The starting design was a 125-residue nanobody modelled against a regulatory LuxR family protein from Nocardia, possibly just one domain of it.

Target sequence: MSVDSISLDRVDSQVLAQLCSGVKDETAAREMDVSVRTYRRYVARILRILNAKSRFQAGIKVAELGLVDIG

Starting nanobody: QVQLQESGGGTVQPGGSLKLSCSAAPEITDRVNGMGWFRQAPGQEREFVAGILLHFGKTYYADSVKGRFTISRDNAMNAVYLQMNSVKAEDTAVYYCAASSRLTPLITEREYDYWGQGTQVTVSS

A model of the two together, with the target as the first chain:
């Protein structure tokens, strides 16, 4: 699937941004005031939305969309 | 109902500074992933100025304002600001706040779903 843009609600956008920032799951969950289990469930949902097989692949797709700077 | 509310417009001298603010109404905040500023001078097409992806923090600028204008967001991610420094006569325009439901580079009008009513910025001596 060609993903030229995506629409996510605020929670999913926050989760995706946290994944791409490189913070640990525990830190991201604390910042969102949810359990690590809940946070990981949100991550799984994001991977399905992006049709990504892993967090690494999700990061590649985000970069291809131009949403982050790749140094 | 007002979905985006701009403030901070006014008259400023060349070389001076001005800060614009825009807040998103609560009924749209769950759908807004980015916000930005456009401007329109009399007789001209509306042009992109700056945009920001609220959660990613990535910013976008028109070449004409790079190094002079800075877009930023509040901690709650419900508002954005445009700091205008070293202003020039050509910066005179109505400035529009806009918001997008999309996670995409925010550099064209088609990426934005919500629009404010605009605030006048006049650069004059």
């Amino acid at each position: 699937m060609s993903v030229d843009s995506i629409s996510l609600d605020r929670v999913d956008s926050q989760v995706l941004a946290q994944l791409c920032s490189g913070v640990k799951d525990e830190t991201a969950a604390r910042e969102m005031d949810v359990s690590v289990r809940t946070y990981r469930r949100y991550v799984a949902r994001i991977l399905r939305i992006l049709n990504a097989k892993s967090r690494f692949q999700a990061g590649i797709k985000v970069a291809e969309l131009g949403l982050v700077d790749i140094g | 109902q007002v979905q985006l509310q701009e403030s901070g417009g006014g008259t400023v001298q060349p070389g001076g500074s001005l800060k614009l603010s825009c807040s998103a109404a609560p009924e749209i905040t769950d759908r807004v992933n980015g916000m930005g500023w456009f401007r329109q001078a009399p007789g001209q097409e509306r042009e992109f100025v700056a945009g920001i992806l609220l959660h990613f923090g990535k910013t976008y600028y028109a070449d004409s304002v790079k190094g002079r204008f800075t877009i930023s967001r509040d901690n709650a991610m419900n508002a954005v600001y445009l700091q205008m420094n070293s202003v020039k006569a050509e910066d005179t325009a109505v400035y529009y706040c806009a918001a997008s439901s999309r996670l995409t580079p925010l550099i064209t009008e088609r990426e934005y779903d919500y629009w404010g009513q605009g605030t006048q910025v006049t650069v004059s001596s």

Numbering runs sequentially along each chain, not by an antibody scheme. The nanobody's CDR3 lay along the target's N-terminal loop, with L103 against target I6, L8 and L67. CDR2 covered the target helix running from R10 to C20 and the C-terminal loop from G66 to D69. CDR1 hydrogen-bonded to target L8, R10 and S13, and framework residues M77 and N78 also bonded to R10.

All structures and outcomes here were computed, and none was confirmed by experiment. Each variant was built on the best design so far, which I call the template, and compared with it. Swaps always refer to nanobody residues.

## Variant 1: K58R

K58 in CDR2 rested against target G66, L67 and V68 and formed a salt bridge with D69. Relative to the template, K58R made the nanobody an equivalent predicted binder, so it was not kept. Arginine lay along target L67, V68 and D69 without the salt bridge. Either long, positive side chain seemed to suit this loop.

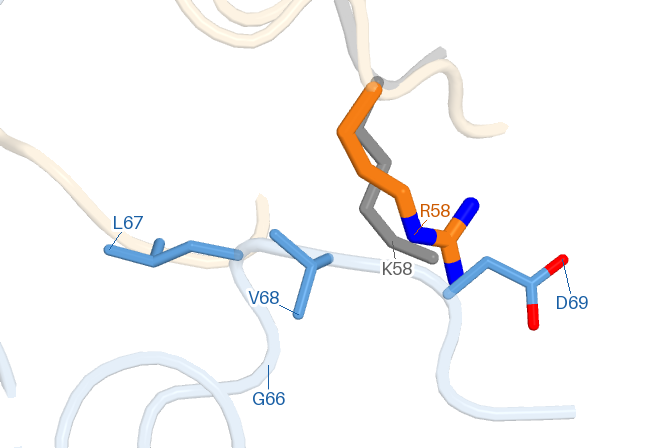
K58R beside target G66 to D69, with the old side chain gray, the new one orange and target residues blue. These views use one predicted model apiece and draw its polar contacts as dashes; the text goes by what most predictions agree on, which may be fewer bonds.

## Variant 2: E111V

E111 in CDR3 had no steady contact with the target. E111V was predicted to enhance affinity and became the template. Valine made no steady contact either, but nanobody R102 now leaned on target S5, and T104 hydrogen-bonded to the backbone of target D4. The effect was probably indirect, perhaps through the shape of CDR3 or the removal of a negative charge facing an acidic target.

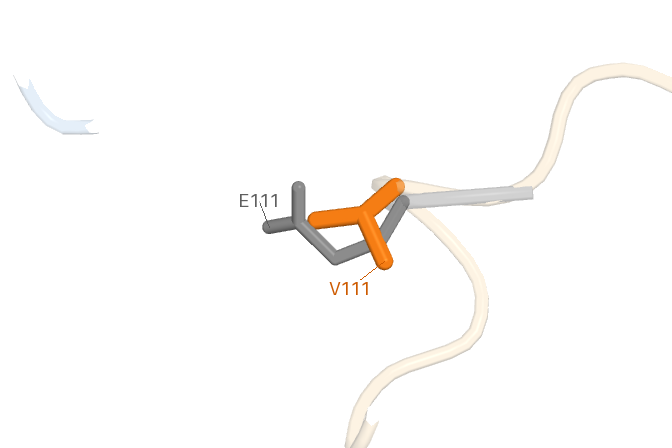
E111V, with no target residue close enough to be drawn.

## Variant 3: L53R, R102M, L103A

L53 in CDR2 touched target L67, and R102 touched target S5. L103 shared a backbone hydrogen bond with target I6 and nestled among I6, L8 and L67. The calculations indicated that these swaps strongly disfavored complex formation, and they were dropped. The model could no longer place the nanobody reliably. Adding charge and removing bulk at a hydrophobic patch could both have hurt, but their effects could not be separated.

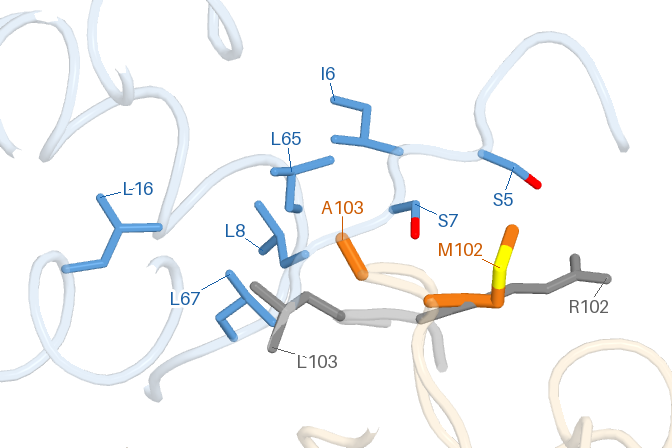
L103A and R102M near target S5 to L8, L16, L65 and L67.

## Variant 4: V32I, R102L, I107T

V32 in CDR1 and I107 in CDR3 had no steady target contacts, while R102 leaned on target S5. Together the swaps made the nanobody a poorer predicted binder, so the template stood. No dependable binding pose emerged. R102L was the only change to a contacting residue, but the other two could have altered the loops from within.

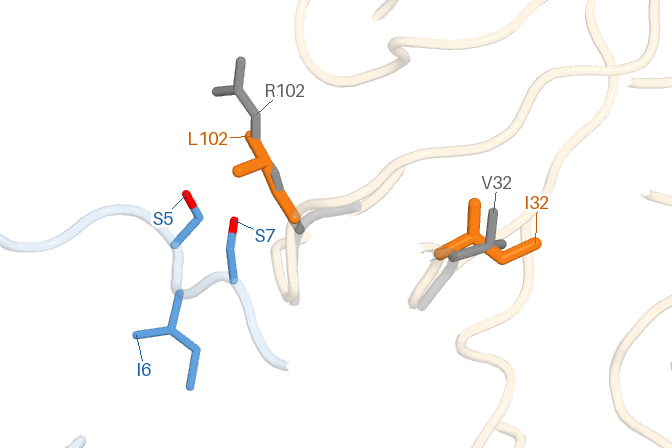
R102L and V32I laid onto the template's pose, with target S5, I6 and S7.

## Variant 5: L103I

L103 sat among target I6, L8 and L67 while its backbone bonded to I6. L103I was predicted to reduce affinity and was discarded. The docking became uncertain. Isoleucine is as large and as hydrophobic as leucine, so shape was the likely issue: it branches next to the backbone, which may have spoiled the fit.

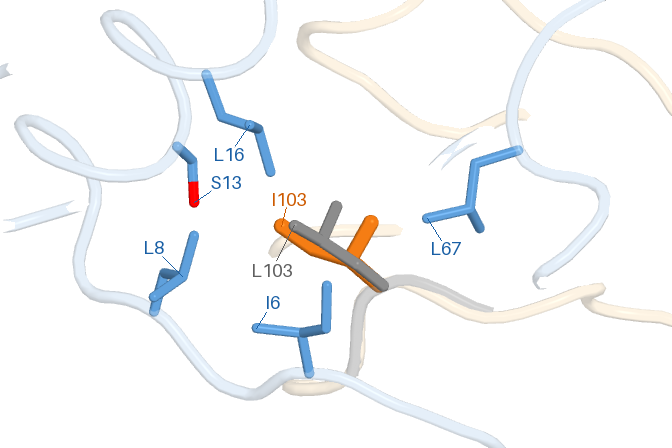
L103I among target I6, L8, S13, L16 and L67.

## Variant 6: Y60R

Y60 in CDR2 hydrogen-bonded to the backbone of target G66. In the calculations, Y60R strongly disfavored complex formation, and tyrosine stayed. There was no trustworthy pose to inspect. Arginine can also donate hydrogen bonds, so the likelier problem was replacing a flat, neutral ring with a flexible, charged chain.

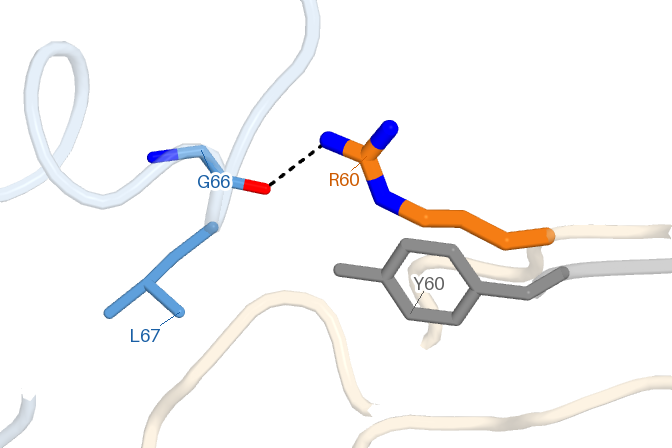
Y60R beside target G66 and L67.

## Variant 7: S101T

In the template, S101 in CDR3 only grazed target I6, S7 and L8. S101T left the nanobody an equivalent predicted binder and was not carried forward. Threonine brushed the same residues, suggesting room for an extra methyl group but little for it to do.

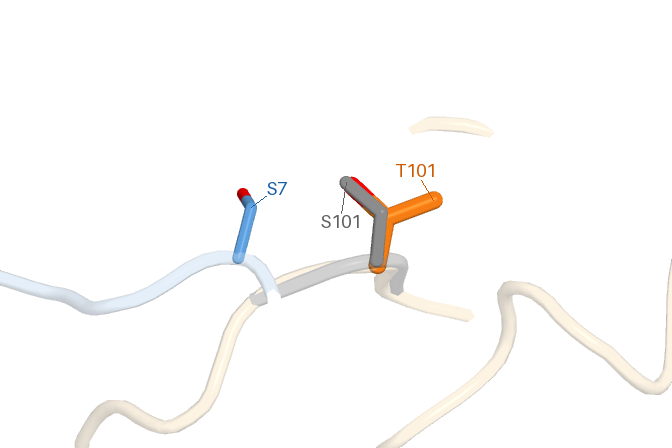
S101T beside target S7.

## Variant 8: R102I

R102 rested on target S5 in the N-terminal loop. R102I was expected to reduce affinity, so arginine was retained. The model did not settle on a convincing complex. This polar spot may prefer a long, polar side chain, which would also fit the losses with methionine and leucine here, although those came with other swaps.

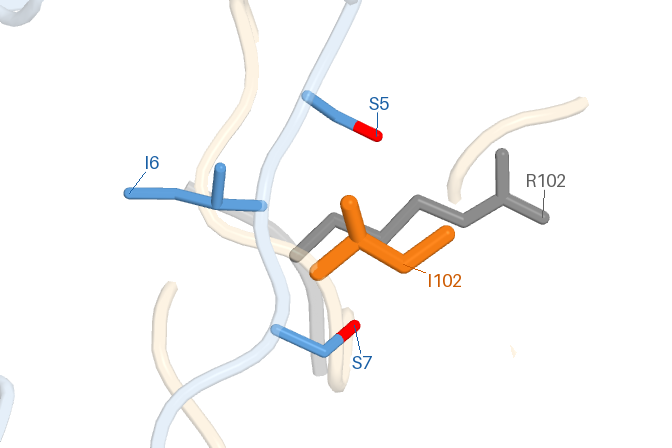
R102I laid onto the template's pose, next to target S5, I6 and S7.

## Variant 9: T29P, H55W, F56Y

T29 in CDR1 lightly touched target R10. In CDR2, H55 lay against target S13 and Q14, and F56 filled a hydrophobic patch formed by target L16, A17, C20, V62, L67 and V68. The combination was computed to strongly disfavor complex formation and was set aside. The nanobody's position became unreliable. Proline's rigidity, tryptophan's bulk and a hydroxyl in a nonpolar site were all plausible causes.

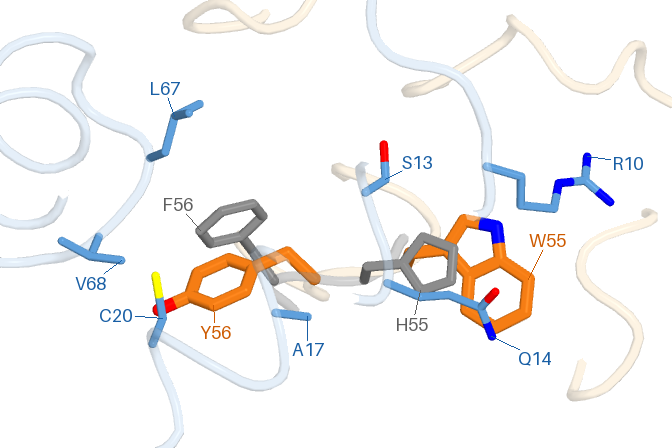
F56Y and H55W near target R10, S13, Q14, A17, C20, L67 and V68.

## Variant 10: K58R, P105R, R110E

K58 lay along target G66 to V68 and paired with D69. In CDR3, P105 skimmed target L65 to L67, and R110 had no steady contact. Relative to the template, the three swaps gave a better predicted binder, and all were kept.

R58 lay along target L67 to D69, R105 met target G66, and both E110 and V111 now reached target V3. CDR3 thus held more of the target's N-terminus. K58R alone had been neutral, which pointed toward the CDR3 swaps or the combination without singling out any one change.

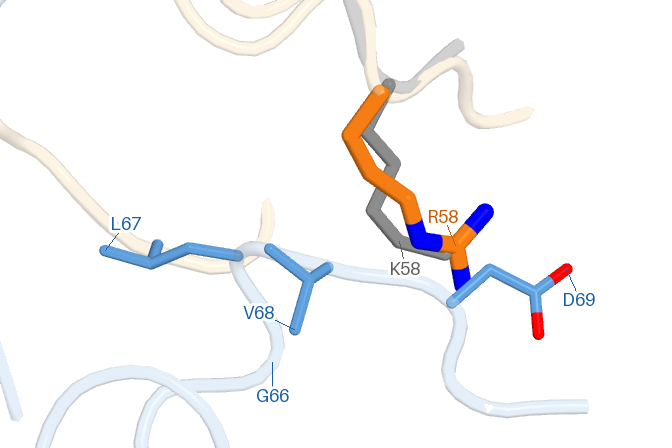
K58R, one of this variant's swaps, beside target G66 to D69.

## Variant 11: S101D, R102F, L103P

S101 skimmed target I6 to L8, R102 touched target S5, and L103 both bonded to target I6 and filled the space by L8 and L67. These swaps were predicted to reduce affinity sharply and were not adopted. No credible pose remained. Proline lacks a backbone NH and could have disrupted the pairing with target I6, but the new charge and the loss of R102 may also have mattered.

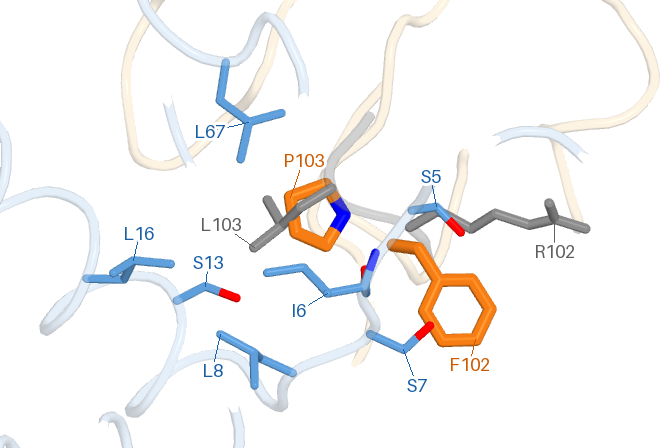
L103P and R102F laid onto the template's pose, near target S5 to L8, S13, L16 and L67.

## Variant 12: D30S, R58K, R105P

D30 in CDR1 shared a backbone hydrogen bond with target R10. R58 ran along target L67 to D69, and R105 touched target G66. The calculations indicated that these swaps disfavored complex formation, so the template was unchanged.

S30 kept the backbone bond, K58 regained the salt bridge to target D69, and P105 touched target L65, but V111 lost target V3. Since lysine and arginine had been equivalent at 58 earlier, R105P or D30S seemed the likelier cause.

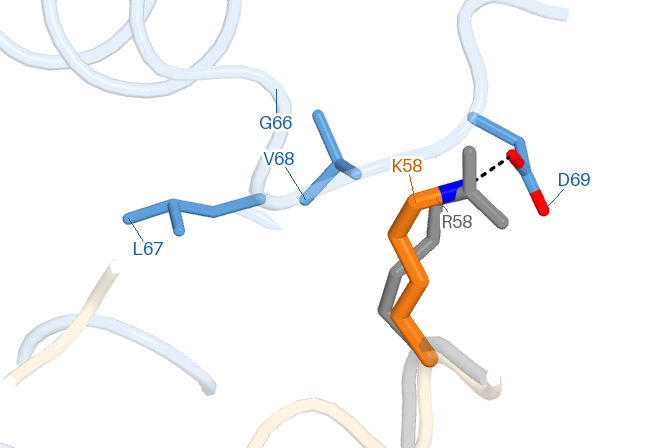
R58K, one of this variant's swaps, beside target G66 to D69.

## Variant 13: Y60F

Y60 still hydrogen-bonded to the backbone of target G66. Y60F made the nanobody a better predicted binder and became the template. F60 only brushed G66, while nanobody R58 gained hydrogen bonds to the backbones of target G66 and V68. Removing the hydroxyl may have freed G66 for R58. Taken with Y60R, this suggested that the ring mattered more than its hydrogen bond.

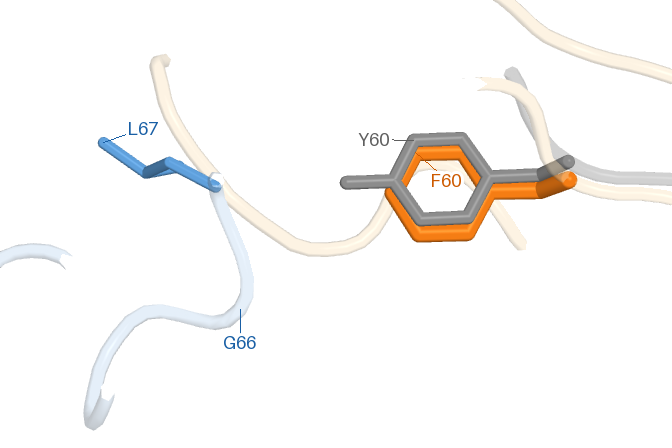
Y60F beside target G66 and L67.

## Variant 14: T104N

T104 in CDR3 touched target V3 and S5 and hydrogen-bonded to the backbone of D4. T104N was predicted to weaken affinity greatly, so threonine stayed. Asparagine kept only the contact with target S5. Threonine's compact pairing of a methyl and a hydroxyl probably suited both the nonpolar V3 and the nearby backbone in a way that an amide could not.

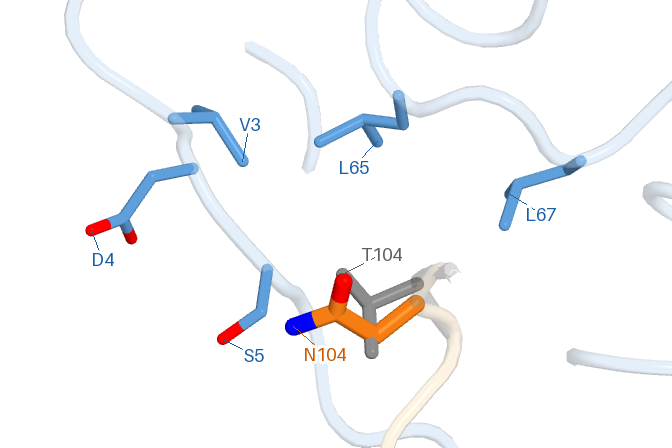
T104N near target V3, D4, S5, L65 and L67.

## Variant 15: H55Q

H55 lay against S13 and Q14 on the target helix. In the calculations, H55Q favored complex formation, and it joined the template. Glutamine touched the same residues, and nanobody F56 lost its contact with target V62. The contacts did not explain the gain, though a flexible, neutral amide may suit this polar face.

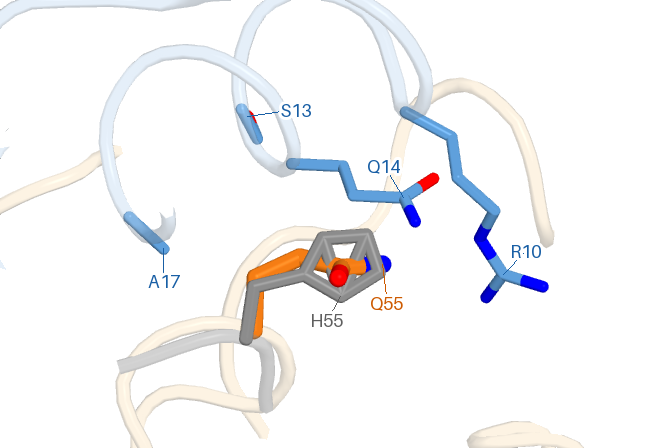
H55Q beside target R10, S13, Q14 and A17.

## Variant 16: N33Y

N33 in CDR1 hydrogen-bonded to target S13 and to the backbone of target L8. Relative to the template, N33Y gave a much poorer predicted binder and was dropped. The model found no reliable way to dock it. Asparagine's small amide had bridged the target's loop and helix, and tyrosine was probably too large to do the same.

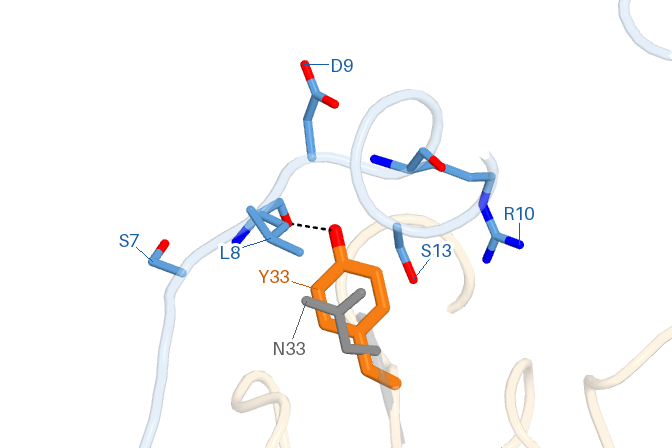
N33Y near target S7 to R10 and S13.

## Variant 17: F56L

F56 sat against target L16, A17, C20, L67 and V68. F56L was predicted to reduce affinity substantially, so phenylalanine remained. Leucine kept the other contacts but no longer reached target V68. Nanobody R58 also lost its bond to V68, T104 lost target V3, and D30 no longer sat close to the like-charged target D9. The full ring was apparently needed to span the patch and steady the rest of the interface.

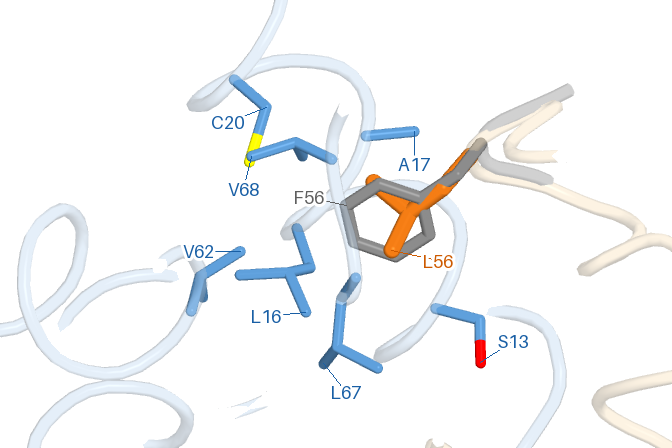
F56L among target S13, L16, A17, C20, V62, L67 and V68.

## The resulting design

The best design overall was variant 15, which carried H55Q, K58R, Y60F, P105R, R110E and E111V. Its predicted binding was far better than that of the start, and its interface was modelled with confidence.

Final sequence: QVQLQESGGGTVQPGGSLKLSCSAAPEITDRVNGMGWFRQAPGQEREFVAGILLQFGRTFYADSVKGRFTISRDNAMNAVYLQMNSVKAEDTAVYYCAASSRLTRLITEEVYDYWGQGTQVTVSS

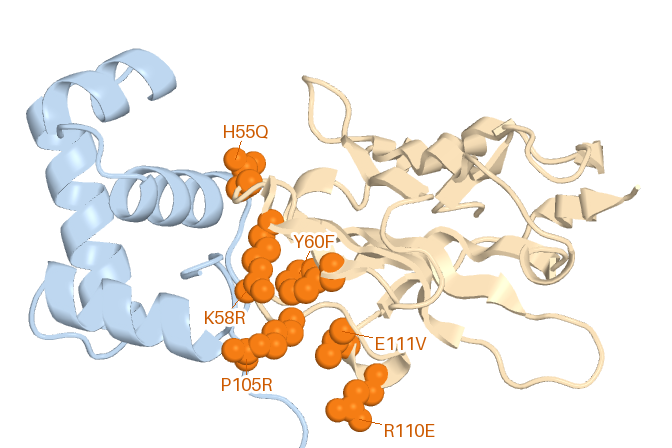
The whole final complex, with the target pale blue, the nanobody pale orange and the side chains that differ from the start as orange spheres.

## What this target wanted

The predictions favored two hydrophobic anchors on the nanobody: phenylalanine at 56, spanning the target's helix and C-terminal loop, and leucine at 103, among target I6, L8 and L67. Even conservative replacements cost predicted affinity at both.

Around those anchors, the predictions favored hydrogen bonds to the target's exposed backbone. Nanobody N33 bonded to target L8, the L103 backbone to I6, T104 to D4, and R58 to G66 and V68. That called for a small amide at 33, threonine at 104 and a long, positive side chain at 58, best accompanied by phenylalanine at 60. Arginine was preferred at 102 and glutamine at 55, while 101 accepted serine or threonine. Valine at 111 helped before it touched the target at all, and R105 and E110 were supported only as part of a combination.

The predictions argued against shrinking the ring at 56, branching near the backbone at 103, adding bulk at 33, and placing arginine at 60, asparagine at 104 or a hydrophobic side chain such as isoleucine at 102.